Client: Which surface of the target, an acyl-CoA transferase from an unclassified Brevundimonas, does my nanobody cover?

The target is: MTNREALLQALVALTAGEPSLPPAALDEPEPSHWLARMGAAPIAGELLHALAVQDATPETLAFVRGAEIDEAGEELEFTPIIAYAVQAKPGVGDTVETLRAARRQARDEGVRLIADLIAQNRTLGVEAEVYAEVMPPARDDDVAFVNALPSATALIPIRILYTGRDAAS

The starting nanobody is: QVQLVQSGGGLVQAGGSLRLSCAASVRISSLLHMGWYRQAPGKQRELVADIDSDGIINYADSGKGRFTISRDNAKNTVYLQMNRLKPEDTAVYYCHAVYRYGRMRFAWGQGTQVTVSS

The predicted pose of the binder on its target:
């Protein structure tokens, strides 16, 4: 059996196996918060990528009721979020429109890569009973300017059903 | 509620083959995920092979190259073909499914003993 902390770590490990994604931070803050901490000026003409795995917020937390407690553990569900954000620093020849397109395209490619990782690894590489599905992502293309740069973001809920025990209280 | 009924298994000599079957009470195309787990004495239940609704298949290292998962939608059945069996493959094998009824849920077959003698 497993628990939420082990599953959050499994998500971090899974994304670390994808070379196109940056290292994932494991924290609960909103994406705009950790984008601000990573908001050092990017190199002109380059993309800045940020990735976080977040435990569920109170309004996204779901507990599965009715599982009997036994030696094998409880049937539980929670929905952590994989947060991904992209900024583009202007280089020679860039316009507002080309930068917007670039950051949106890179954000959407990351969403696709993450969805593919989950689809190919439904058990998250964990030996316990686990099933993960990608829920529809929330995209925001006008989120918080950090260092005067706009961001293209995605919040990707990952619904996870598992057999485990958690300190839910 | 999804019910899974297993058949197959038994005693086999090392190097032999067995085919496990798992019939579902619903169309298997409606299941999110199906697979096979096994549990040897004194060990935790471990994944052996799985197949999702898109047909993506995964195998655990212990059976890779020897085990084949397949499905027959017309018979509502998932199979595990096990070849070149070793004594280390001795375990109770469980069919497993993930389905949605309101929320996602697990379903388990009754288990079948596979014993591989040297």
């Amino acid at each position: 059996m497993t628990n939420r902390e082990a599953l959050l770590q499994a998500l971090v490990a899974l994304t670390a196996g994808e070379p196109s994604l940056p290292p994932a931070a494991l924290d609960e803050p909103e994406p705009s918060h950790w984008l601000a901490r990573m908001g050092a000026a990017p190199i002109a003409g380059e993309l800045l990528h940020a990735l976080a795995v977040q435990d569920a917020t109170p309004e996204t937390l779901a507990f599965v009721r009715g599982a009997e407690i036994d030696e094998a553990g409880e049937e539980l569900e929670f929905t952590p979020i994989i947060a991904y954000a992209v900024q583009a620093k202007p280089g020679v020849g860039d316009t507002v429109e080309t930068l917007r397109a670039a950051r949106r395209q890179a954000r959407d490619e990351g969403v696709r890569l993450i969805a593919d990782l989950i689809a190919q690894n439904r058990t998250l590489g964990v030996e316990a009973e686990v099933y993960a599905e990608v829920m529809p992502p929330a995209r925001d293309d006008d989120v918080a300017f950090v260092n005067a740069l706009p961001s293209a973001t995605a919040l990707i809920p990952i619904r996870i059903l598992y057999t485990g025990r958690d300190a839910a209280s | 509620q999804v019910q899974l009924v297993q058949s197959g298994g038994g005693l086999v000599q090392a190097g032999g083959s067995l085919r496990l079957s798992c019939a579902a009470s619903v169309r298997i195309s409606s299941l999110l995920h199906m697979g096979w787990y096994r549990q040897a004495p004194g060990k935790q239940r471990e994944l052996v092979a799985d197949i999702d609704s898109d047909g993506i298949i995964n195998y655990a290292d212990s059976g890779k190259g020897r085990f084949t998962i397949s499905r027959d939608n017309a018979k509502n059945t998932v199979y595990l073909q096990m070849n070149r069996l070793k004594p280390e493959d001795t375990a109770v094998y469980y069919c497993h499914a993930v389905y949605r009824y309101g929320r996602m849920r697990f379903a388990w077959g009754q288990g079948t003993q596979v014993t591989v003698s040297s």

Consultant: It covers strands bearing the target's E75, Y131, E133, R159 and L161, plus a neighboring helix end and loop running from A119 to E129. Numbering is sequential along each chain, not an antibody scheme. All structures and binding effects here are computed, not measured.

Client: The binder's D52 in CDR2 forms a salt bridge with the target's R122, while R105 in CDR3 grazes E75 and L161. If D52Q and R105K were made, would binding suffer?

Consultant: No, it is predicted to hold steady. Q52 hydrogen-bonds to R122 and the A119 backbone, perhaps offsetting the lost charge pair, and K105 stays peripheral. The starting design remains the baseline, our running best.

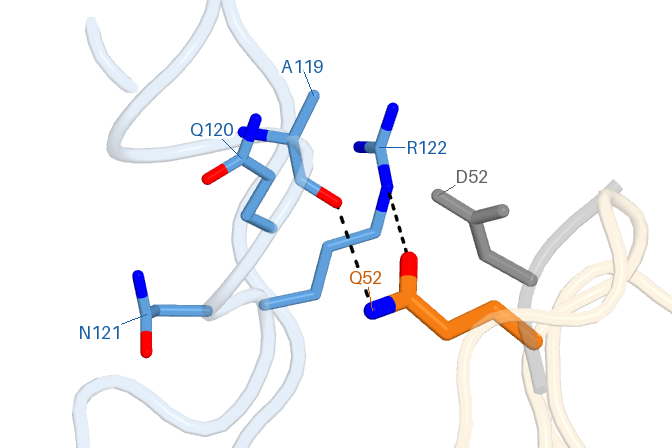
D52Q near the target's A119 and R122, with the old side chain gray, the new one orange and target residues blue. Throughout, dashed lines are the polar contacts of just the one model drawn; the discussion ignores those that don't recur across predictions.

Client: The binder's H33 in CDR1 rests against the target's R122 and Y131; Y101 in CDR3 has no lasting contact. Would skipping H33N with Y101D mean missing a better binder?

Consultant: Yes, the pair is predicted to bind better and becomes the baseline. N33 touches only Y131, and D101 stays off the target, so the contacts don't explain the gain.

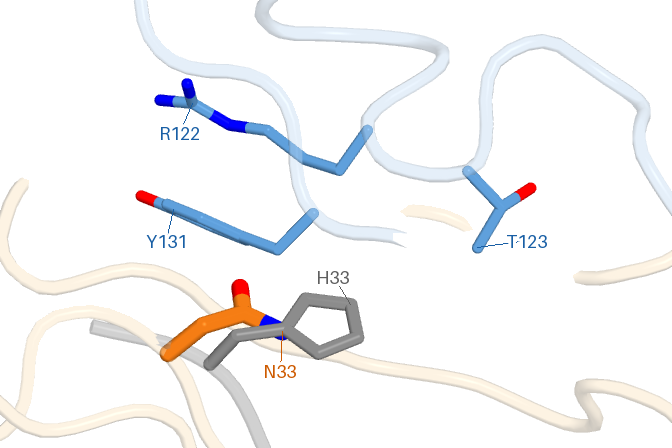
H33N beside the target's R122 and Y131.

Client: The binder's L32 in CDR1 packs against the target's Y131. Does the L32K variant hold on more tightly?

Consultant: Seemingly yes, in the model, so it carries forward. K32 keeps Y131 and reaches E133, taking over a salt bridge from the binder's R100. The binder's R45 also pairs with E129, and its M104 backbone bonds to E77. These gains probably outweigh placing lysine near the target's positive R159.

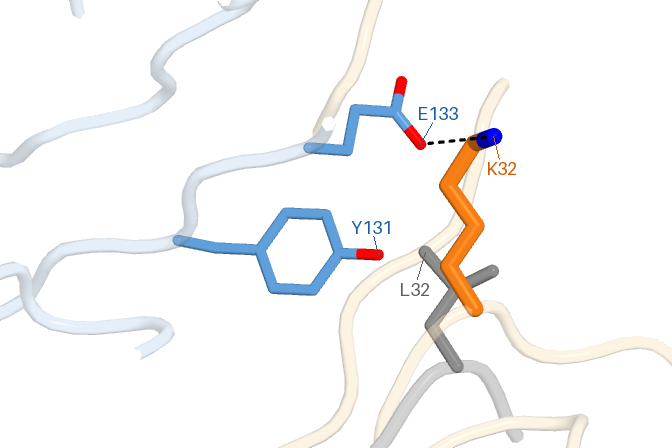
L32K with the target's Y131 and E133.

Client: Now the binder's K32 and R100 both sit near that R159, and D52 still pairs with R122. Give a verdict on K32Y, D52Y and R100E together: tighter, looser or the same?

Consultant: Tighter, by prediction, and all three join the baseline. Y32 packs against Y131 and E133 and hydrogen-bonds to R159, while E100 forms a salt bridge with R159. Y52 lies against R122 and Y131, and the binder's D54 now pairs with R122. Turning repulsion into attraction at R159 plausibly helps, though no single mutation can take the credit.

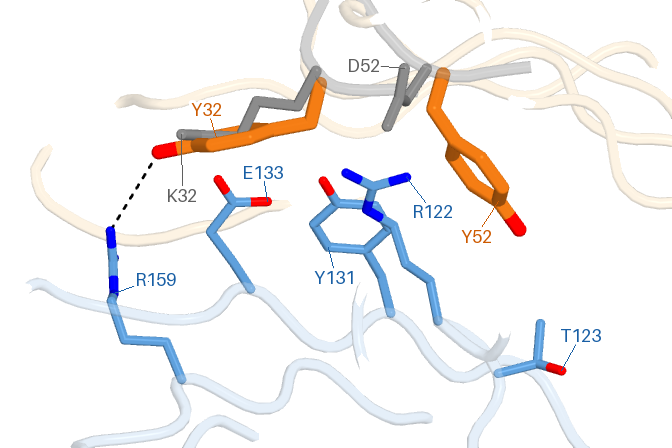
K32Y and D52Y among the target's R122, Y131, E133 and R159.

Client: The binder's Y32 thus touches Y131, E133 and R159. Would Y32I hurt binding?

Consultant: Yes, predicted binding falls sharply. I32 retains only Y131, and the binder's D54 and I56 lose their hold on R122, A119 and Q120. A short, branched side chain apparently cannot reach across this patch.

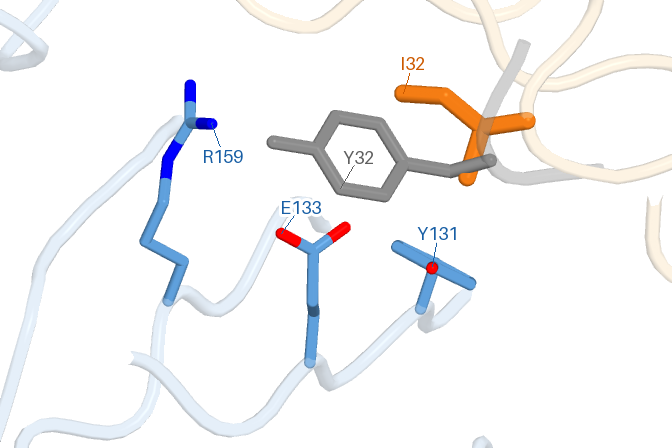
Y32I facing the target's Y131, E133 and R159.

Client: In CDR3, V98 packs against the target's Y131 and L161. F106 contacts E75, E129, L161 and Y162, and its backbone hydrogen-bonds to E75. I'm tempted to drop V98Q with F106Q. Would I miss a better binder?

Consultant: No, drop it; predicted binding is far worse, with no reliable placement on the target. Polar amides may be poor substitutes for hydrophobic packing around L161, but either mutation could be responsible.

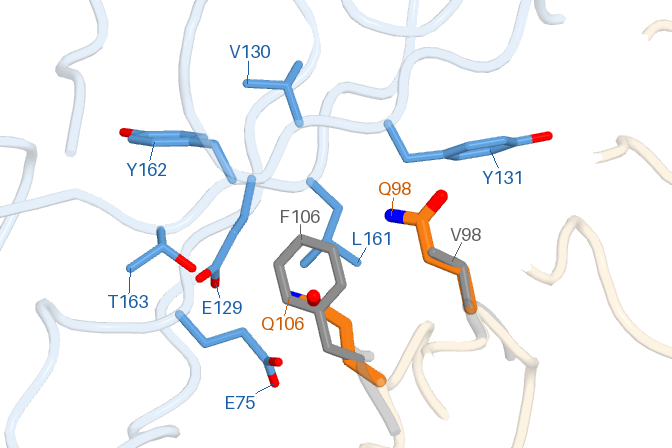
V98Q and F106Q overlaid on the baseline pose, near the target's Y131, L161 and Y162.

Client: Back to the binder's Y32, with its packing and its hydrogen bond to R159. Does Y32F grip more tightly?

Consultant: Seemingly not; the modelled grip is similar, and the baseline keeps tyrosine. F32 loses the hydrogen bond but still covers Y131 and E133. Set beside isoleucine, this suggests the ring's reach matters more than the hydroxyl.

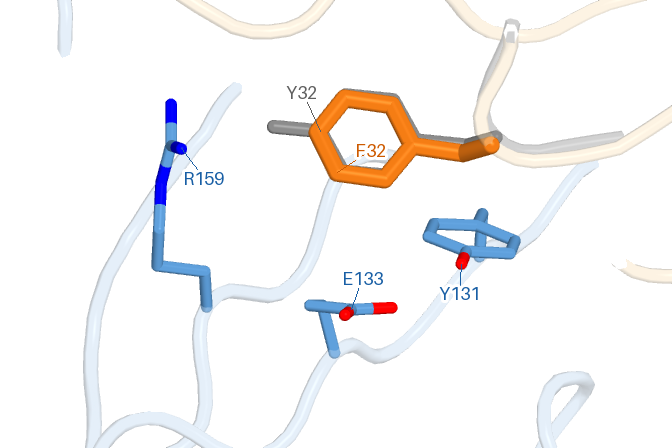
Y32F alongside the target's Y131, E133 and R159.

Client: The binder's I56 in CDR2 sits against A119 and Q120. In CDR3, R103 brushes E77 and R159, and R105 brushes E75 and L161. What is the verdict on I56Y, R103Y and R105F?

Consultant: Much looser, as computed. The binder shifts position, Y56 keeps only Q120, and the new CDR3 rings merely skim the target, including V64 and R65. Added bulk, or lost positive charge near the target's glutamates, may be the cause.

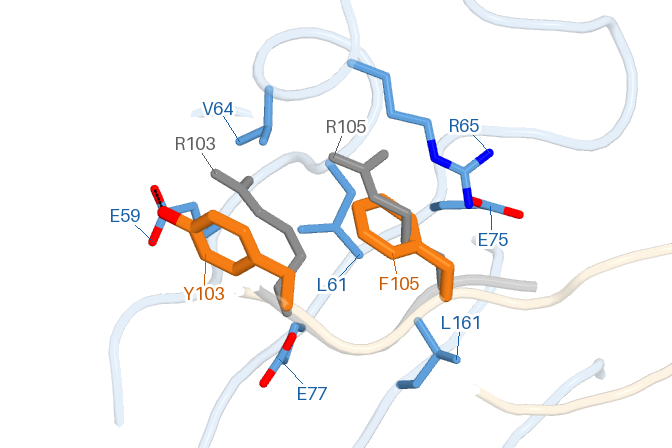
R103Y and R105F near the target's V64, R65, E75 and E77.

Client: If R103W and F106N were made, replacing the binder's light contact with E77 and R159 and its ring against L161 and Y162, would binding suffer?

Consultant: Yes, severely, according to the prediction, and no dependable bound arrangement emerges. Small, polar asparagine probably cannot replace the ring's packing, although tryptophan may contribute.

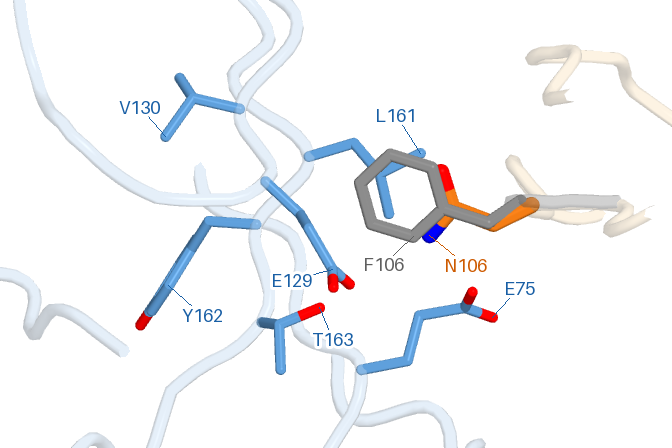
F106N overlaid on the baseline pose, by the target's E75, L161 and Y162.

Client: The binder's D50 in CDR2 only just reaches the target's T123. Would leaving out D50K cost me a better binder?

Consultant: No, predicted binding declines. K50 makes no stable contact. The binder's H96 gains a hydrogen bond to E129, but its framework Y37 loses packing there and R45 loses its salt bridge, so the harm may be indirect.

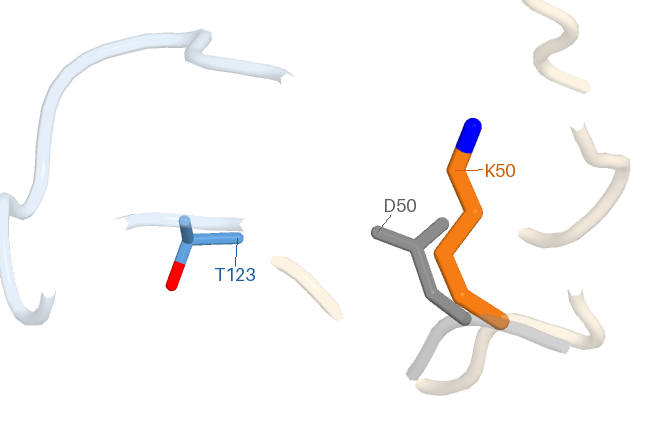
D50K near the target's T123.

Client: The binder's D54 in CDR2 supplies the salt bridge to R122. Does D54G hold on more tightly?

Consultant: Seemingly not; the modelled grip loosens. Glycine has no side chain to pair with R122, and the binder's I56 also leaves A119 and Q120. That salt bridge likely helps seat CDR2 against the helix end.

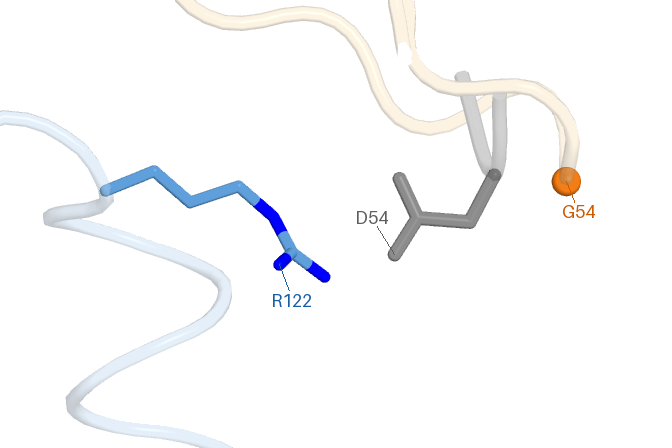
D54G opposite the target's R122.

Client: The binder's I56 covers A119 and Q120, and F106 lies among E75, E129, L161 and Y162. Tighter, looser or the same for I56V with F106I?

Consultant: Far looser in the prediction, which cannot settle on a bound position. Both replacements are hydrophobic but smaller, so hydrophobicity alone seems insufficient at one or both sites.

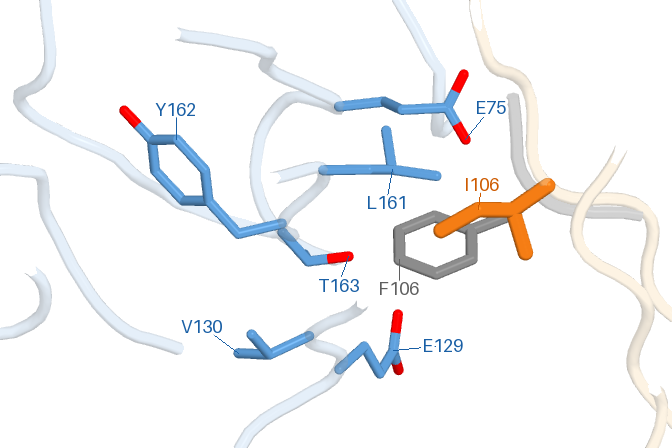
F106I overlaid on the baseline pose, amid the target's E75, E129, L161 and Y162.

Client: Would binding suffer with D54R and F106W, which replace the binder's partner for R122 and that same phenylalanine?

Consultant: Yes, the predicted loss is large, and the complex is too uncertain to read contacts from. Arginine could repel the target's R122, and tryptophan may be too bulky for the site.

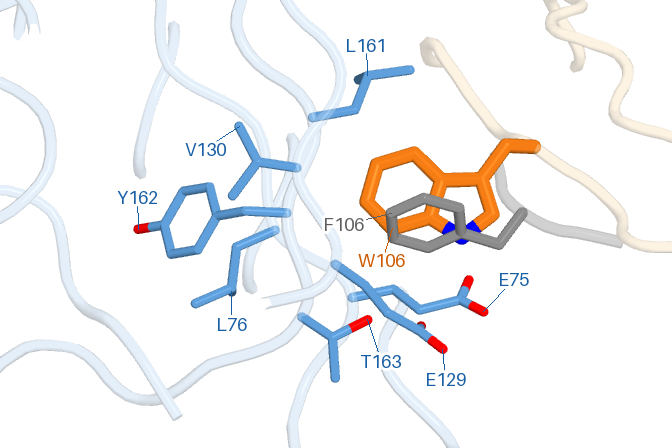
F106W with the target's E75, E129, L161 and Y162.

Client: Y32W, R105K and F106M alter the binder's ring on Y131, its glancing contact with E75 and its ring on L161. Would dropping this design lose a better binder?

Consultant: No, binding is expected to be much weaker, with no trustworthy pose. R105K appeared in an earlier design that held steady, so suspicion falls on the larger tryptophan or the flexible methionine.

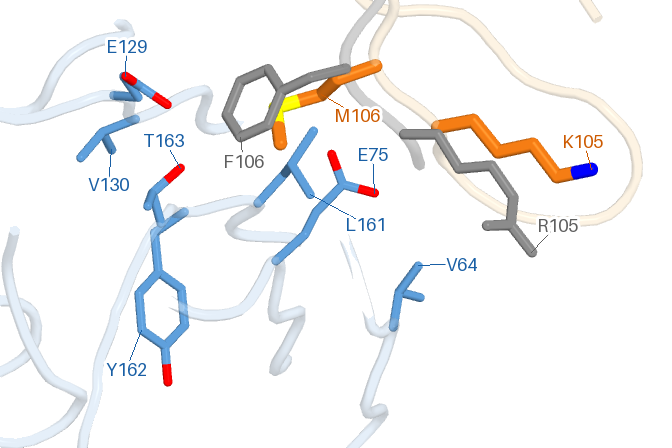
R105K and F106M overlaid on the baseline pose, near the target's E75, L161 and Y162.

Client: The binder's Y32 bonds to R159, D54 pairs with R122, and F106 packs against L161 and Y162. Does combining Y32R, D54N and F106L tighten the grip?

Consultant: Seemingly not; predicted binding drops steeply and the placement is unresolved. The design puts positive charge near R159, removes the charge facing R122 and gives up both rings; any of these could contribute.

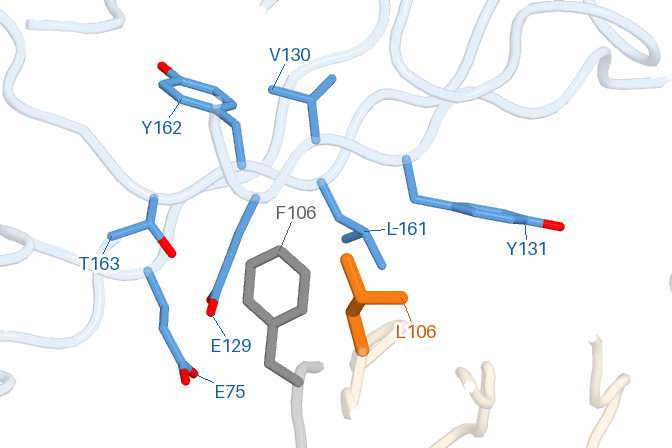
F106L among the target's E75, E129, L161 and Y162.

Client: Which design is best overall?

Consultant: The one carrying L32Y, H33N, D52Y, R100E and Y101D. It is predicted to bind far better than the start, with a confidently modelled interface.

Its sequence is: QVQLVQSGGGLVQAGGSLRLSCAASVRISSLYNMGWYRQAPGKQRELVADIYSDGIINYADSGKGRFTISRDNAKNTVYLQMNRLKPEDTAVYYCHAVYEDGRMRFAWGQGTQVTVSS

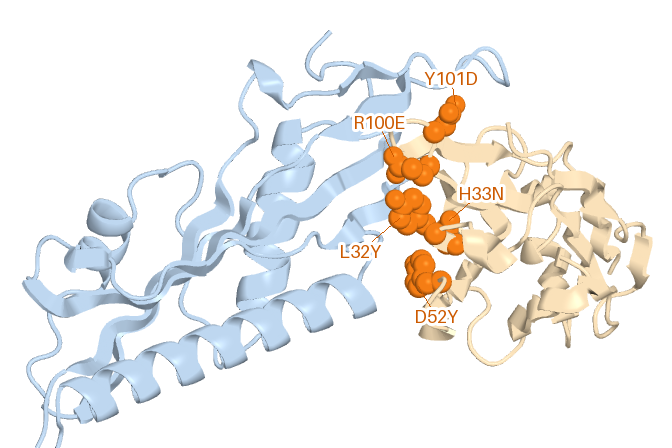
The final complex, with the target pale blue, the binder pale orange and side chains that differ from the start as orange spheres.

Client: So what does this target want from a binder?

Consultant: The predictions favor covering the target's Y131 and L161 while matching the surrounding charges. At binder position 32, that means tyrosine or phenylalanine spanning Y131 and E133. The binder's N33, Y52, V98 and M104 also gather on Y131, and I56 covers the helix end. Acidic D54 and E100 face the target's R122 and R159, while framework Y37, R45 and W108 meet its E129.

They also favor keeping the binder's F106 against L161 and Y162: every design replacing it fares far worse, though each includes other mutations. Avoid a short, branched side chain at 32, lysine at 50 and losing the acid at 54, and be wary of adding rings at 56, 103 and 105 together.